# Side-chain substitutions in a nanobody designed against 5-hydroxyisourate hydrolase

The target was 5-hydroxyisourate hydrolase from Bacillaceae, an enzyme of uric acid breakdown.

Target sequence: MSGKLTTHVLDTSIGRPASGILVELWRYEPKAGEFQKICEGRVKENGRFDKPLLEGTEMRTGRYEMLFHVYDYFQSQEVYQTEPPFYNVIPVSFGIADAAEHYHVPLLIAPGGYSTYRGS

The site comprised strand residues, including His8, Leu10, Gly15, His104 and Leu108, and loop residues, including Thr12, Arg48 and Tyr117. The binder was a 117-residue nanobody (VHH), numbered sequentially rather than by an antibody scheme.

Starting sequence: EVQLVESGGGLVQPGGSLRLSCAASGGTSSNYIMGWFRQAPGKEREFVAAILVSIGWAAYADSVKGRFTISADNSKNTAYLQMNSLKPEDTAVYYCAKYDEAEPSDWGQGTLVTVSS

Predicted starting complex, target first:
């Protein structure tokens, strides 16, 4: 078991890591018929967590969702946003098909746009 | 070891255009971000533009939107910054950066752009 789940968040309005943005991780539980929250945390100044979001026995195949709290982040940066904001929480839905693989799910954010891709 | 070489800087009149190039060597990933930053005397280095090289997704600082265009040529591992409608406020040393995921980590030595009448 060598797989890990990681993320990295870039604030494209300043070309730097989105220090302190809150990220939640959720997993779909088939028996419950719903997503359940696994963890949450704020990224560090480098836009990463100190440890993978999932590693070791916590790596399981399934359906996942990351929630990126972009409104609160941009408020903390004193960036103007409308009321209501165009983006509040950005969900990124993805799957883990092989628990032994490394999954990197980064997010590029601005108040009016975002992009994600499977990284390495 | 990644090496970045900027070129294309120079003196230009207000309203003029310049095209900067940043050639990268020594990298192994095809899915990375290249960016441009600039630093005017007495100021902090500030973001200008970035591009996700594999697909051409680009982002810009508000101060340059509509005037500057970032692009990339994957076959040459080169990013370009086309700067149009240049203003004296654009005068700065322009630095190319290659990102380690979301963080700019490898930097070129810079190329000077002077916008003056």
């Amino acid at each position: 078991m060598s797989g890990k789940l990681t993320t990295h968040v870039l604030d494209t309005s300043i070309g730097r890591p989105a220090s302190g943005i809150l990220v939640e991780l959720w997993r779909y539980e088939p028996k419950a018929g719903e997503f359940q929250k696994i963890c949450e945390g704020r990224v560090k100044e480098n836009g990463r967590f100190d440890k993978p979001l999932l590693e070791g026995t916590e790596m399981r195949t399934g359906r996942y969702e990351m929630l990126f709290h972009v409104y609160d982040y941009f408020q903390s940066q004193e960036v103007y946003q409308t009321e209501p904001p165009f983006y509040n929480v950005i969900p990124v839905s993805f799957g883990i098909a092989d628990a032994a693989e490394h999954y990197h799910v980064p997010l590029l954010i601005a108040p009016g746009g975002y992009s994600t891709y499977r990284g390495s | 070891e990644v090496q970045l070489v900027e070129s294309g800087g120079g003196l230009v009149q207000p309203g003029g255009s310049l095209r900067l190039s940043c050639a990268a060597s020594g990298g192994t990933s095809s899915n990375y971000i290249m960016g441009w930053f600039r630093q005017a005397p007495g100021k902090e280095r500030e973001f200008v533009a970035a591009i996700l090289v594999s697909i051409g997704w680009a982002a810009y600082a508000d101060s340059v939107k509509g005037r500057f265009t970032i692009s990339a040529d994957n076959s040459k591992n080169t990013a370009y910054l086309q700067m149009n409608s240049l203003k004296p406020e654009d005068t700065a040393v322009y630095y190319c950066a290659k990102y380690d995921e979301a963080e700019p980590s490898d930097w070129g030595q810079g190329t000077l752009v002077t916008v003056s009448s």

Initially, the binder's CDR1 loop met target Tyr117, CDR2 covered target Thr12 and Leu108, and CDR3 lay along target His8, Leu10 and Arg48. Each variant was made from, and compared with, the best design so far, termed the incumbent. All structures and binding changes were computed predictions, not experimental observations.

## 1. Asn31→His and Tyr99→Thr

Together, Asn31→His and Tyr99→Thr seemed to hurt predicted binding. In the incumbent, Asn31 rested on target Tyr117, while Tyr99 lay against target Leu10 and Gly15 and hydrogen-bonded to the Gly15 backbone. The variant could not be placed reliably on the target. Threonine is probably too short to replace the tyrosine, although neither substitution was tested alone.

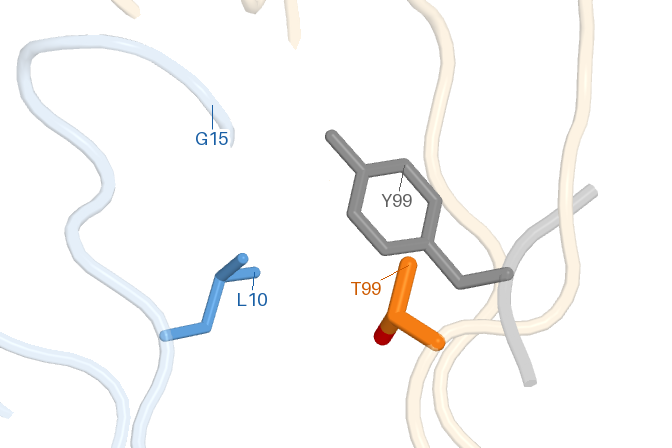
Tyr99→Thr beside target Leu10 and Gly15, with the old side chain gray, the new one orange and target residues blue. Throughout, dashed lines are the polar contacts of just the one model drawn; the text counts only contacts that most of the models share.

## 2. Ile33→Val, Ala58→Thr and Glu101→Tyr

With Ile33→Val, Ala58→Thr and Glu101→Tyr, the nanobody ended up binding better in the model, and all three were carried forward. Glu101 had formed a salt bridge with target Arg48 and hydrogen bonds with His8 and His104. Tyr101 instead lay across target His8, His104, Pro106, Tyr117 and Gly119 and hydrogen-bonded to Ser120. Val33 settled against target Leu10, which isoleucine had only grazed, while position 58 made no steady contact. The broad aromatic footprint was a plausible contributor, but its effect was not isolated.

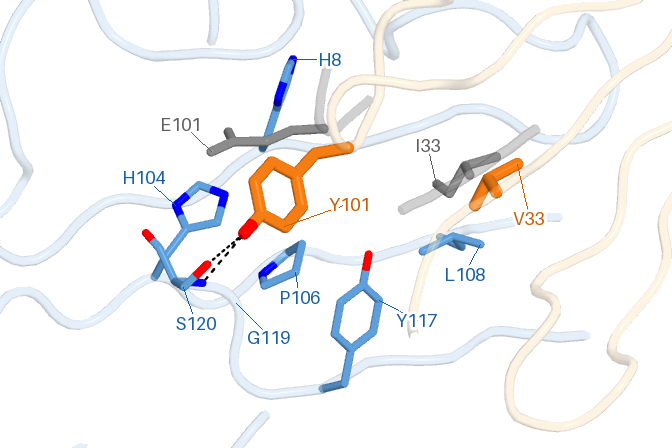
Glu101→Tyr and Ile33→Val with target His8, His104, Pro106, Tyr117 and Ser120.

## 3. Trp57→Phe

The Trp57→Phe variant was expected to bind about as well as the incumbent and was not adopted. In CDR2, phenylalanine preserved the contacts with target Thr12, Leu108 and Ser115 but lost Tyr114. The smaller ring apparently sufficed in this background.

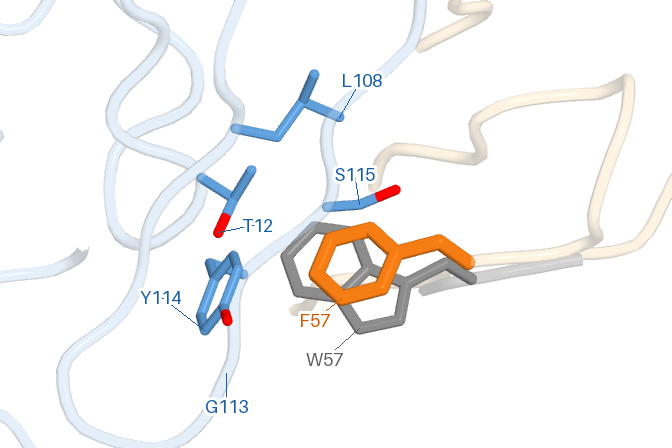
Trp57→Phe with target Thr12, Leu108, Tyr114 and Ser115.

## 4. Tyr101→Asn

Tyr101→Asn gave what was predicted to be a far worse binder. No dependable complex emerged. Asparagine can form hydrogen bonds, but it presumably lacked the surface and reach with which tyrosine had spanned target His8, His104 and Ser120.

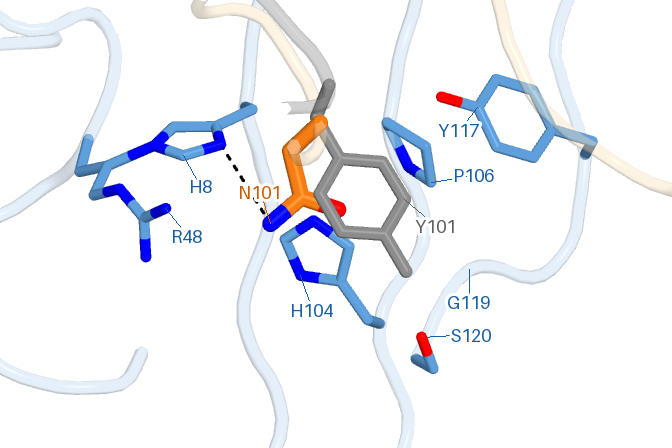
Tyr101→Asn with target His8, Arg48, His104 and Ser120.

## 5. Asp100→Ser and Tyr101→Phe

When Asp100→Ser and Tyr101→Phe were introduced, computed binding declined sharply. The pair removed the charge that had paired with target Arg48 and the hydroxyl available to target Ser120, and the bound arrangement became uncertain. Either polar loss could have been responsible.

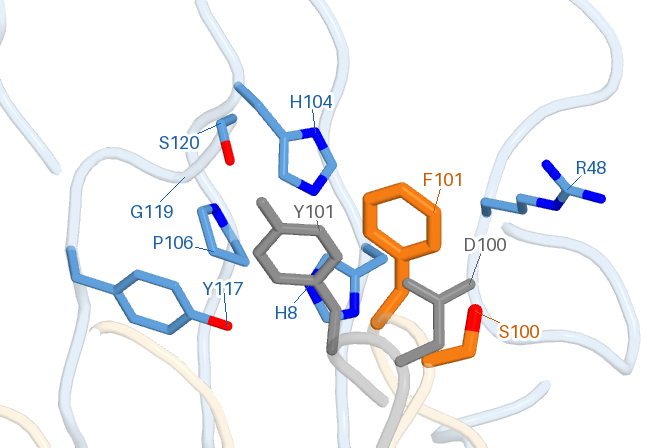
Tyr101→Phe and Asp100→Ser with target His8, Arg48, His104 and Ser120.

## 6. Asn31→Trp

The verdict on Asn31→Trp was reduced predicted binding. This CDR1 position touched target Tyr117 both before and after, so the large ring gained no new partner. The contacts did not explain the decline.

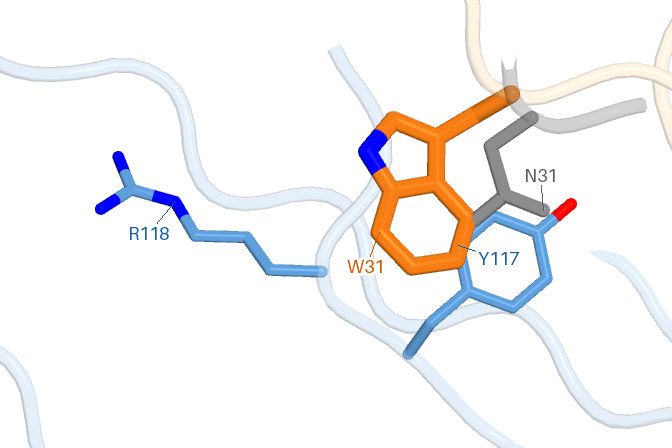
Asn31→Trp with target Tyr117 and Arg118.

## 7. Leu52→Trp, Asp100→Leu and Pro104→Gln

The combination of Leu52→Trp, Asp100→Leu and Pro104→Gln appeared to hurt modelled binding severely. Leu52 had leaned on target Tyr117, Asp100 had paired with target Arg48, and Pro104 had brushed target Gly15 and Arg16. Without a reliable structure for the variant, crowding by tryptophan and loss of the charge pair remained only possible causes.

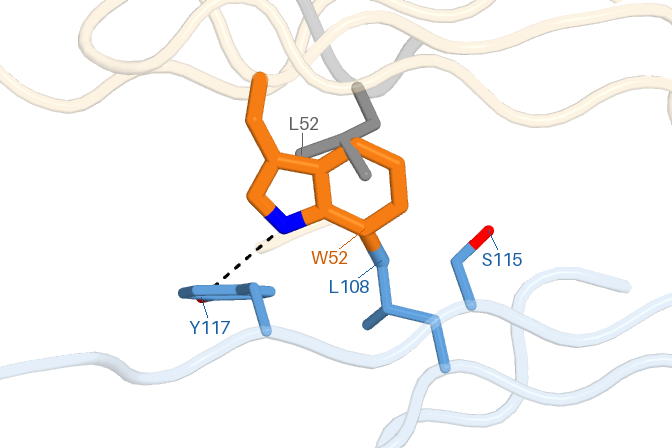
Leu52→Trp with target Leu108, Ser115 and Tyr117.

## 8. Leu52→Asn

As for Leu52→Asn, the nanobody ended up with weaker predicted binding. Its position on the target was unresolved. Asparagine is close to leucine in size but polar, which suggested that the ring of target Tyr117 favored a nonpolar neighbor in CDR2.

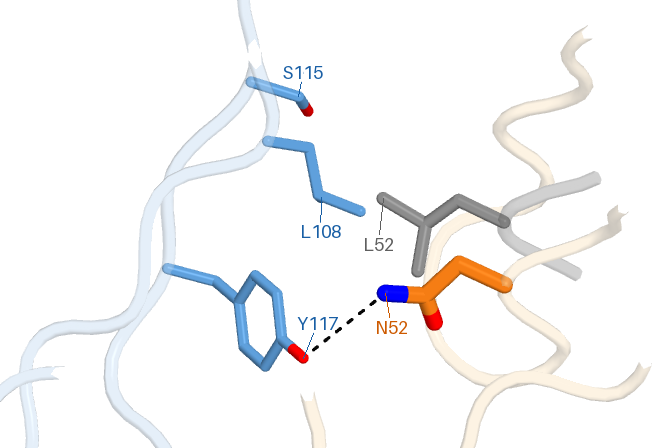
Leu52→Asn with target Leu108, Ser115 and Tyr117.

## 9. Ala59→Gly, Ala102→Leu and Pro104→Leu

The variant carrying Ala59→Gly, Ala102→Leu and Pro104→Leu was expected to bind less avidly than the incumbent. Leu102 extended to target Pro106 and Leu108 but lost alanine's backbone hydrogen bond to target His8. Leu104 engaged target Arg16, whereas Gly59 scarcely reached target Thr12. Binder Tyr101 also lost target His8 and Pro106, and the salt bridge to target Arg48 passed from Asp100 to Glu103. The added bulk may have displaced CDR3, though the glycine could also have contributed.

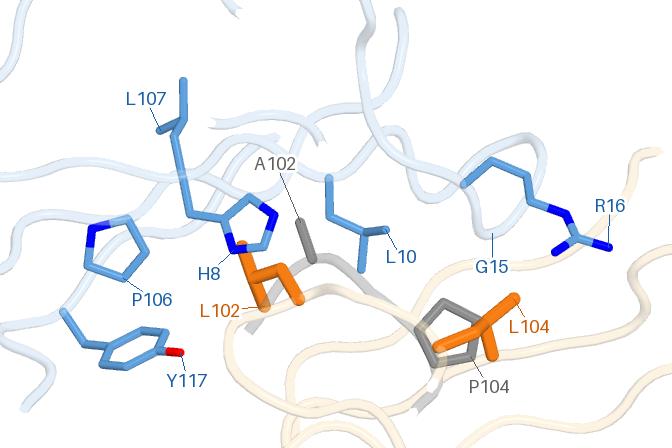
Ala102→Leu and Pro104→Leu with target His8, Leu10, Arg16 and Pro106.

## 10. Tyr99→Leu

Tyr99→Leu was, by prediction, a much poorer binder. No trustworthy bound structure was obtained. Leucine remains hydrophobic but offers neither a flat ring for target Leu10 nor a hydroxyl for the Gly15 backbone, so hydrophobicity alone seemed insufficient at this CDR3 position.

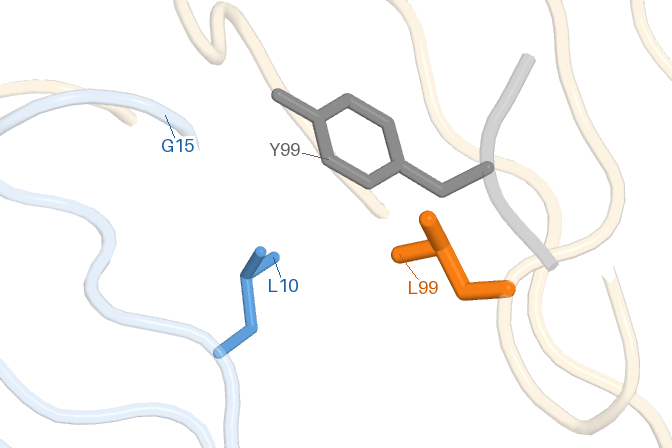
Tyr99→Leu with target Leu10 and Gly15.

## 11. Trp57→Phe, Tyr99→Phe and Ala102→Gly

When Trp57→Phe, Tyr99→Phe and Ala102→Gly entered the incumbent, predicted binding fell steeply. The complex was poorly defined. Because Trp57→Phe alone had been neutral in this background, suspicion fell on CDR3. Phe99 lacked the hydroxyl to bond with target Gly15, while Gly102 removed a methyl group beside target His8, Val9 and Leu10 and may have loosened the loop.

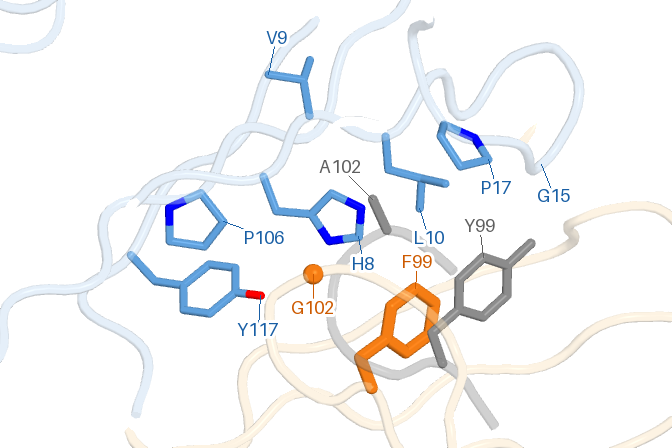
Ala102→Gly and Tyr99→Phe with target His8, Val9, Leu10 and Gly15.

## 12. Asn31→Ile

For Asn31→Ile, the computed verdict was improved binding, and the variant became the incumbent. Target Tyr117 remained the partner. A compact nonpolar side chain may have suited that ring better than either a polar amide or the much bulkier tryptophan.

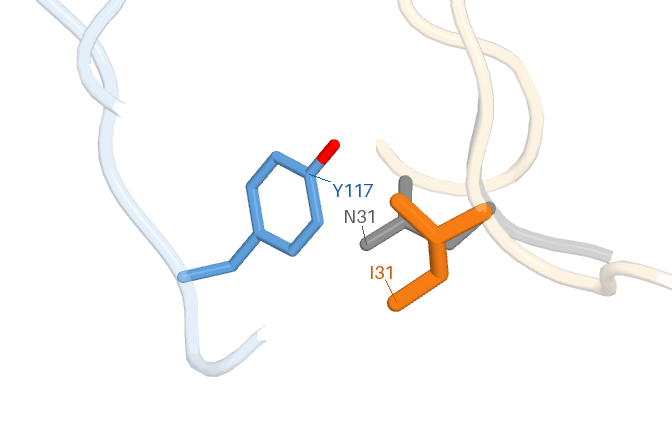
Asn31→Ile with target Tyr117.

## 13. Trp57→Phe

In the incumbent containing Ile31, Trp57→Phe seemed to weaken predicted binding. Phe57 kept target Leu108, Tyr114 and Ser115 but lost Thr12 and Gly113. Binder Ile31, Val33 and Leu52 also parted from target Tyr117, Leu10 and Leu108, respectively, while binder Tyr32 gained target Tyr117 and a hydrogen bond to Ser120. This wider rearrangement may explain why a previously neutral substitution now carried a cost.

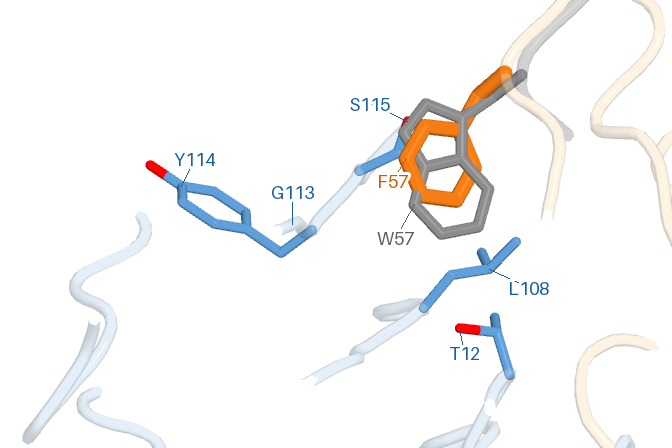
Trp57→Phe with target Thr12, Leu108, Gly113, Tyr114 and Ser115.

## 14. Leu52→Gly, Ala59→Leu and Tyr101→Thr

With Leu52→Gly, Ala59→Leu and Tyr101→Thr, the nanobody ended up binding far worse in the model. It had no credible placement. The substitutions removed the side chain covering target Leu108 and Tyr117, added bulk beside target Thr12, and withdrew the ring from target His8 and His104. The losses at binder positions 52 and 101 echoed earlier declines, but their shares were unknown.

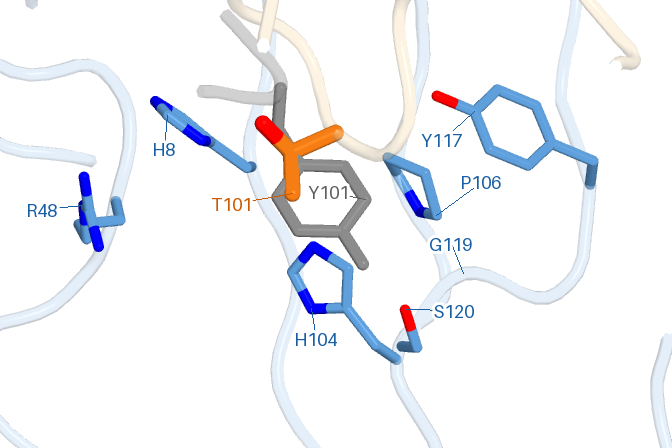
Tyr101→Thr with target His8, His104, Pro106 and Tyr117.

## 15. Thr28→Leu

The Thr28→Leu variant was predicted to bind less tightly than the incumbent. Neither side chain at this CDR1 position touched the target consistently. Elsewhere, binder Phe37 lost target Gly15 and binder Asp100 lost its salt bridge, while binder Ala102 gained target Pro17. The effect was presumably indirect.

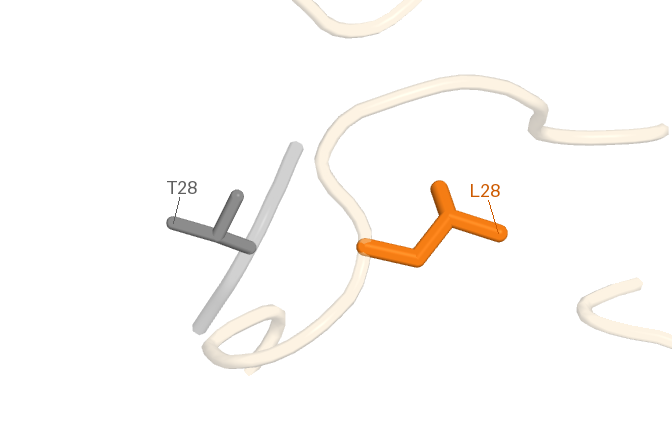
Thr28→Leu, with no target residue near enough to be drawn.

## 16. Ala102→Val

Ala102→Val yielded a far weaker binder by computation. Alanine had nestled against target His8, Val9 and Leu10, with its backbone hydrogen-bonded to His8, whereas the valine variant found no well-supported binding position. Branching so near the backbone may have obstructed this close approach.

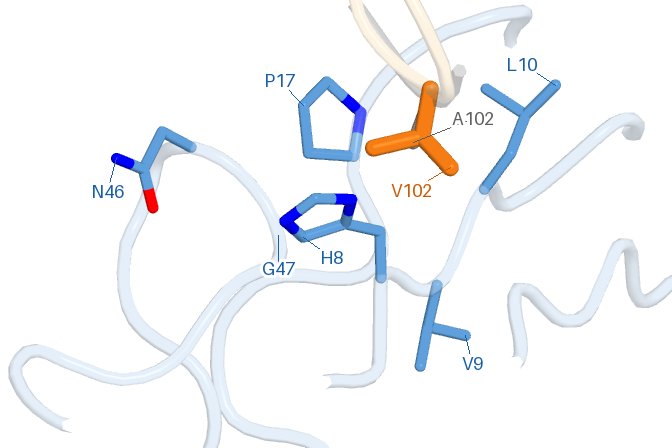
Ala102→Val with target His8, Val9, Leu10 and Pro17.

## 17. Ser54→Gly

When Ser54→Gly was introduced, predicted binding improved, and the substitution was kept. This CDR2 position had no stable target contact before or after, although binder Pro104 gained one with target Arg16. Glycine may have eased a turn in the loop, but the contacts did not establish a cause.

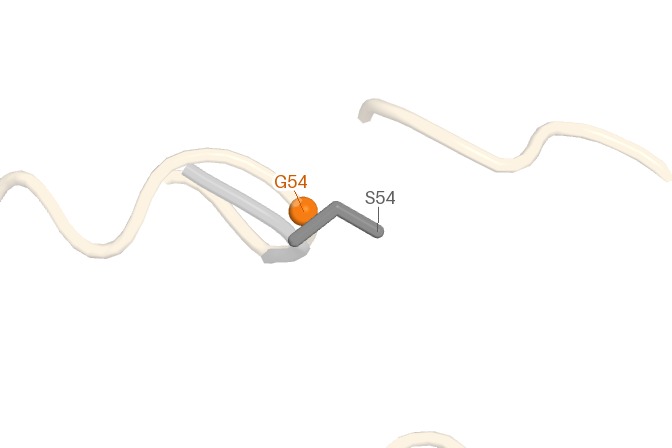
Ser54→Gly, with no target residue near enough to be drawn.

## 18. Trp57→Phe and Glu103→Ile

The verdict on Trp57→Phe with Glu103→Ile was improved predicted binding, and both were adopted. Phe57 retained target Thr12, Leu108, Tyr114 and Ser115, losing Gly113. Position 103 kept target Asn46 and exchanged His8 for Pro17. Binder Tyr101 gained target Arg48 and lost Pro106, binder Asp100 lost its salt bridge, and binder Phe37 left target Gly15. Since Trp57→Phe had never helped alone, nonpolar contact between Ile103 and target Pro17 was an attractive explanation, but Glu103→Ile was not tested separately.

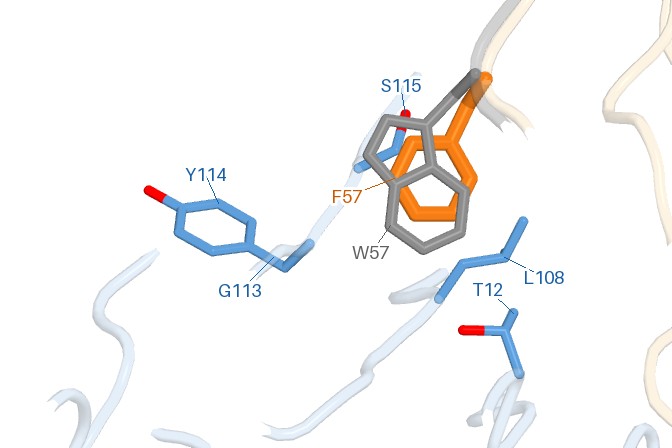
Trp57→Phe with target Thr12, Leu108, Gly113, Tyr114 and Ser115.

## The resulting design and the preferences of the site

Variant 18 was the best overall, with a confidently modelled interface and far better predicted binding than the starting design. It carried Asn31→Ile, Ile33→Val, Ser54→Gly, Trp57→Phe, Ala58→Thr, Glu101→Tyr and Glu103→Ile.

Final sequence: EVQLVESGGGLVQPGGSLRLSCAASGGTSSIYVMGWFRQAPGKEREFVAAILVGIGFTAYADSVKGRFTISADNSKNTAYLQMNSLKPEDTAVYYCAKYDYAIPSDWGQGTLVTVSS

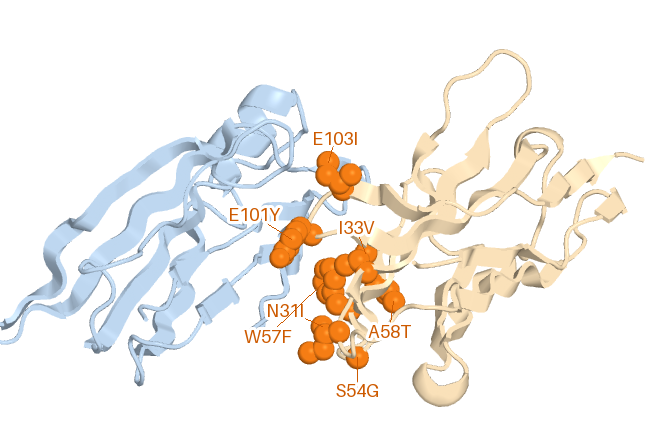
The final complex, with the target pale blue, the binder pale orange and side chains that differ from the start shown as orange spheres.

The predictions favored a largely aromatic and nonpolar interface centered on CDR3. They preferred tyrosine at binder position 99, against target Leu10 and hydrogen-bonded to the Gly15 backbone, and tyrosine at 101, which in the final model lay on target His8, Arg48 and His104 without its earlier bonds to Ser120. Alanine suited position 102, beside target Leu10 and Pro17, and isoleucine at 103 accompanied a gain. A salt bridge to target Arg48 appeared dispensable.

Around this core, the predictions favored medium-sized aliphatic side chains, Ile31 and Leu52, against target Tyr117. Position 57 presented an aromatic ring to target Thr12, Leu108, Tyr114 and Ser115, with the choice of ring depending on the surrounding sequence. Binder Val33, Ala59 and framework Phe47 completed the interface along the target stretch from Leu10 to Gly15. Away from it, Gly54 was preferred to serine and Thr28 to leucine.

The predictions argued against replacing either interface tyrosine of CDR3 with a smaller, nonaromatic residue, placing a polar amide at 52 or tryptophan at 31, and enlarging Ala102.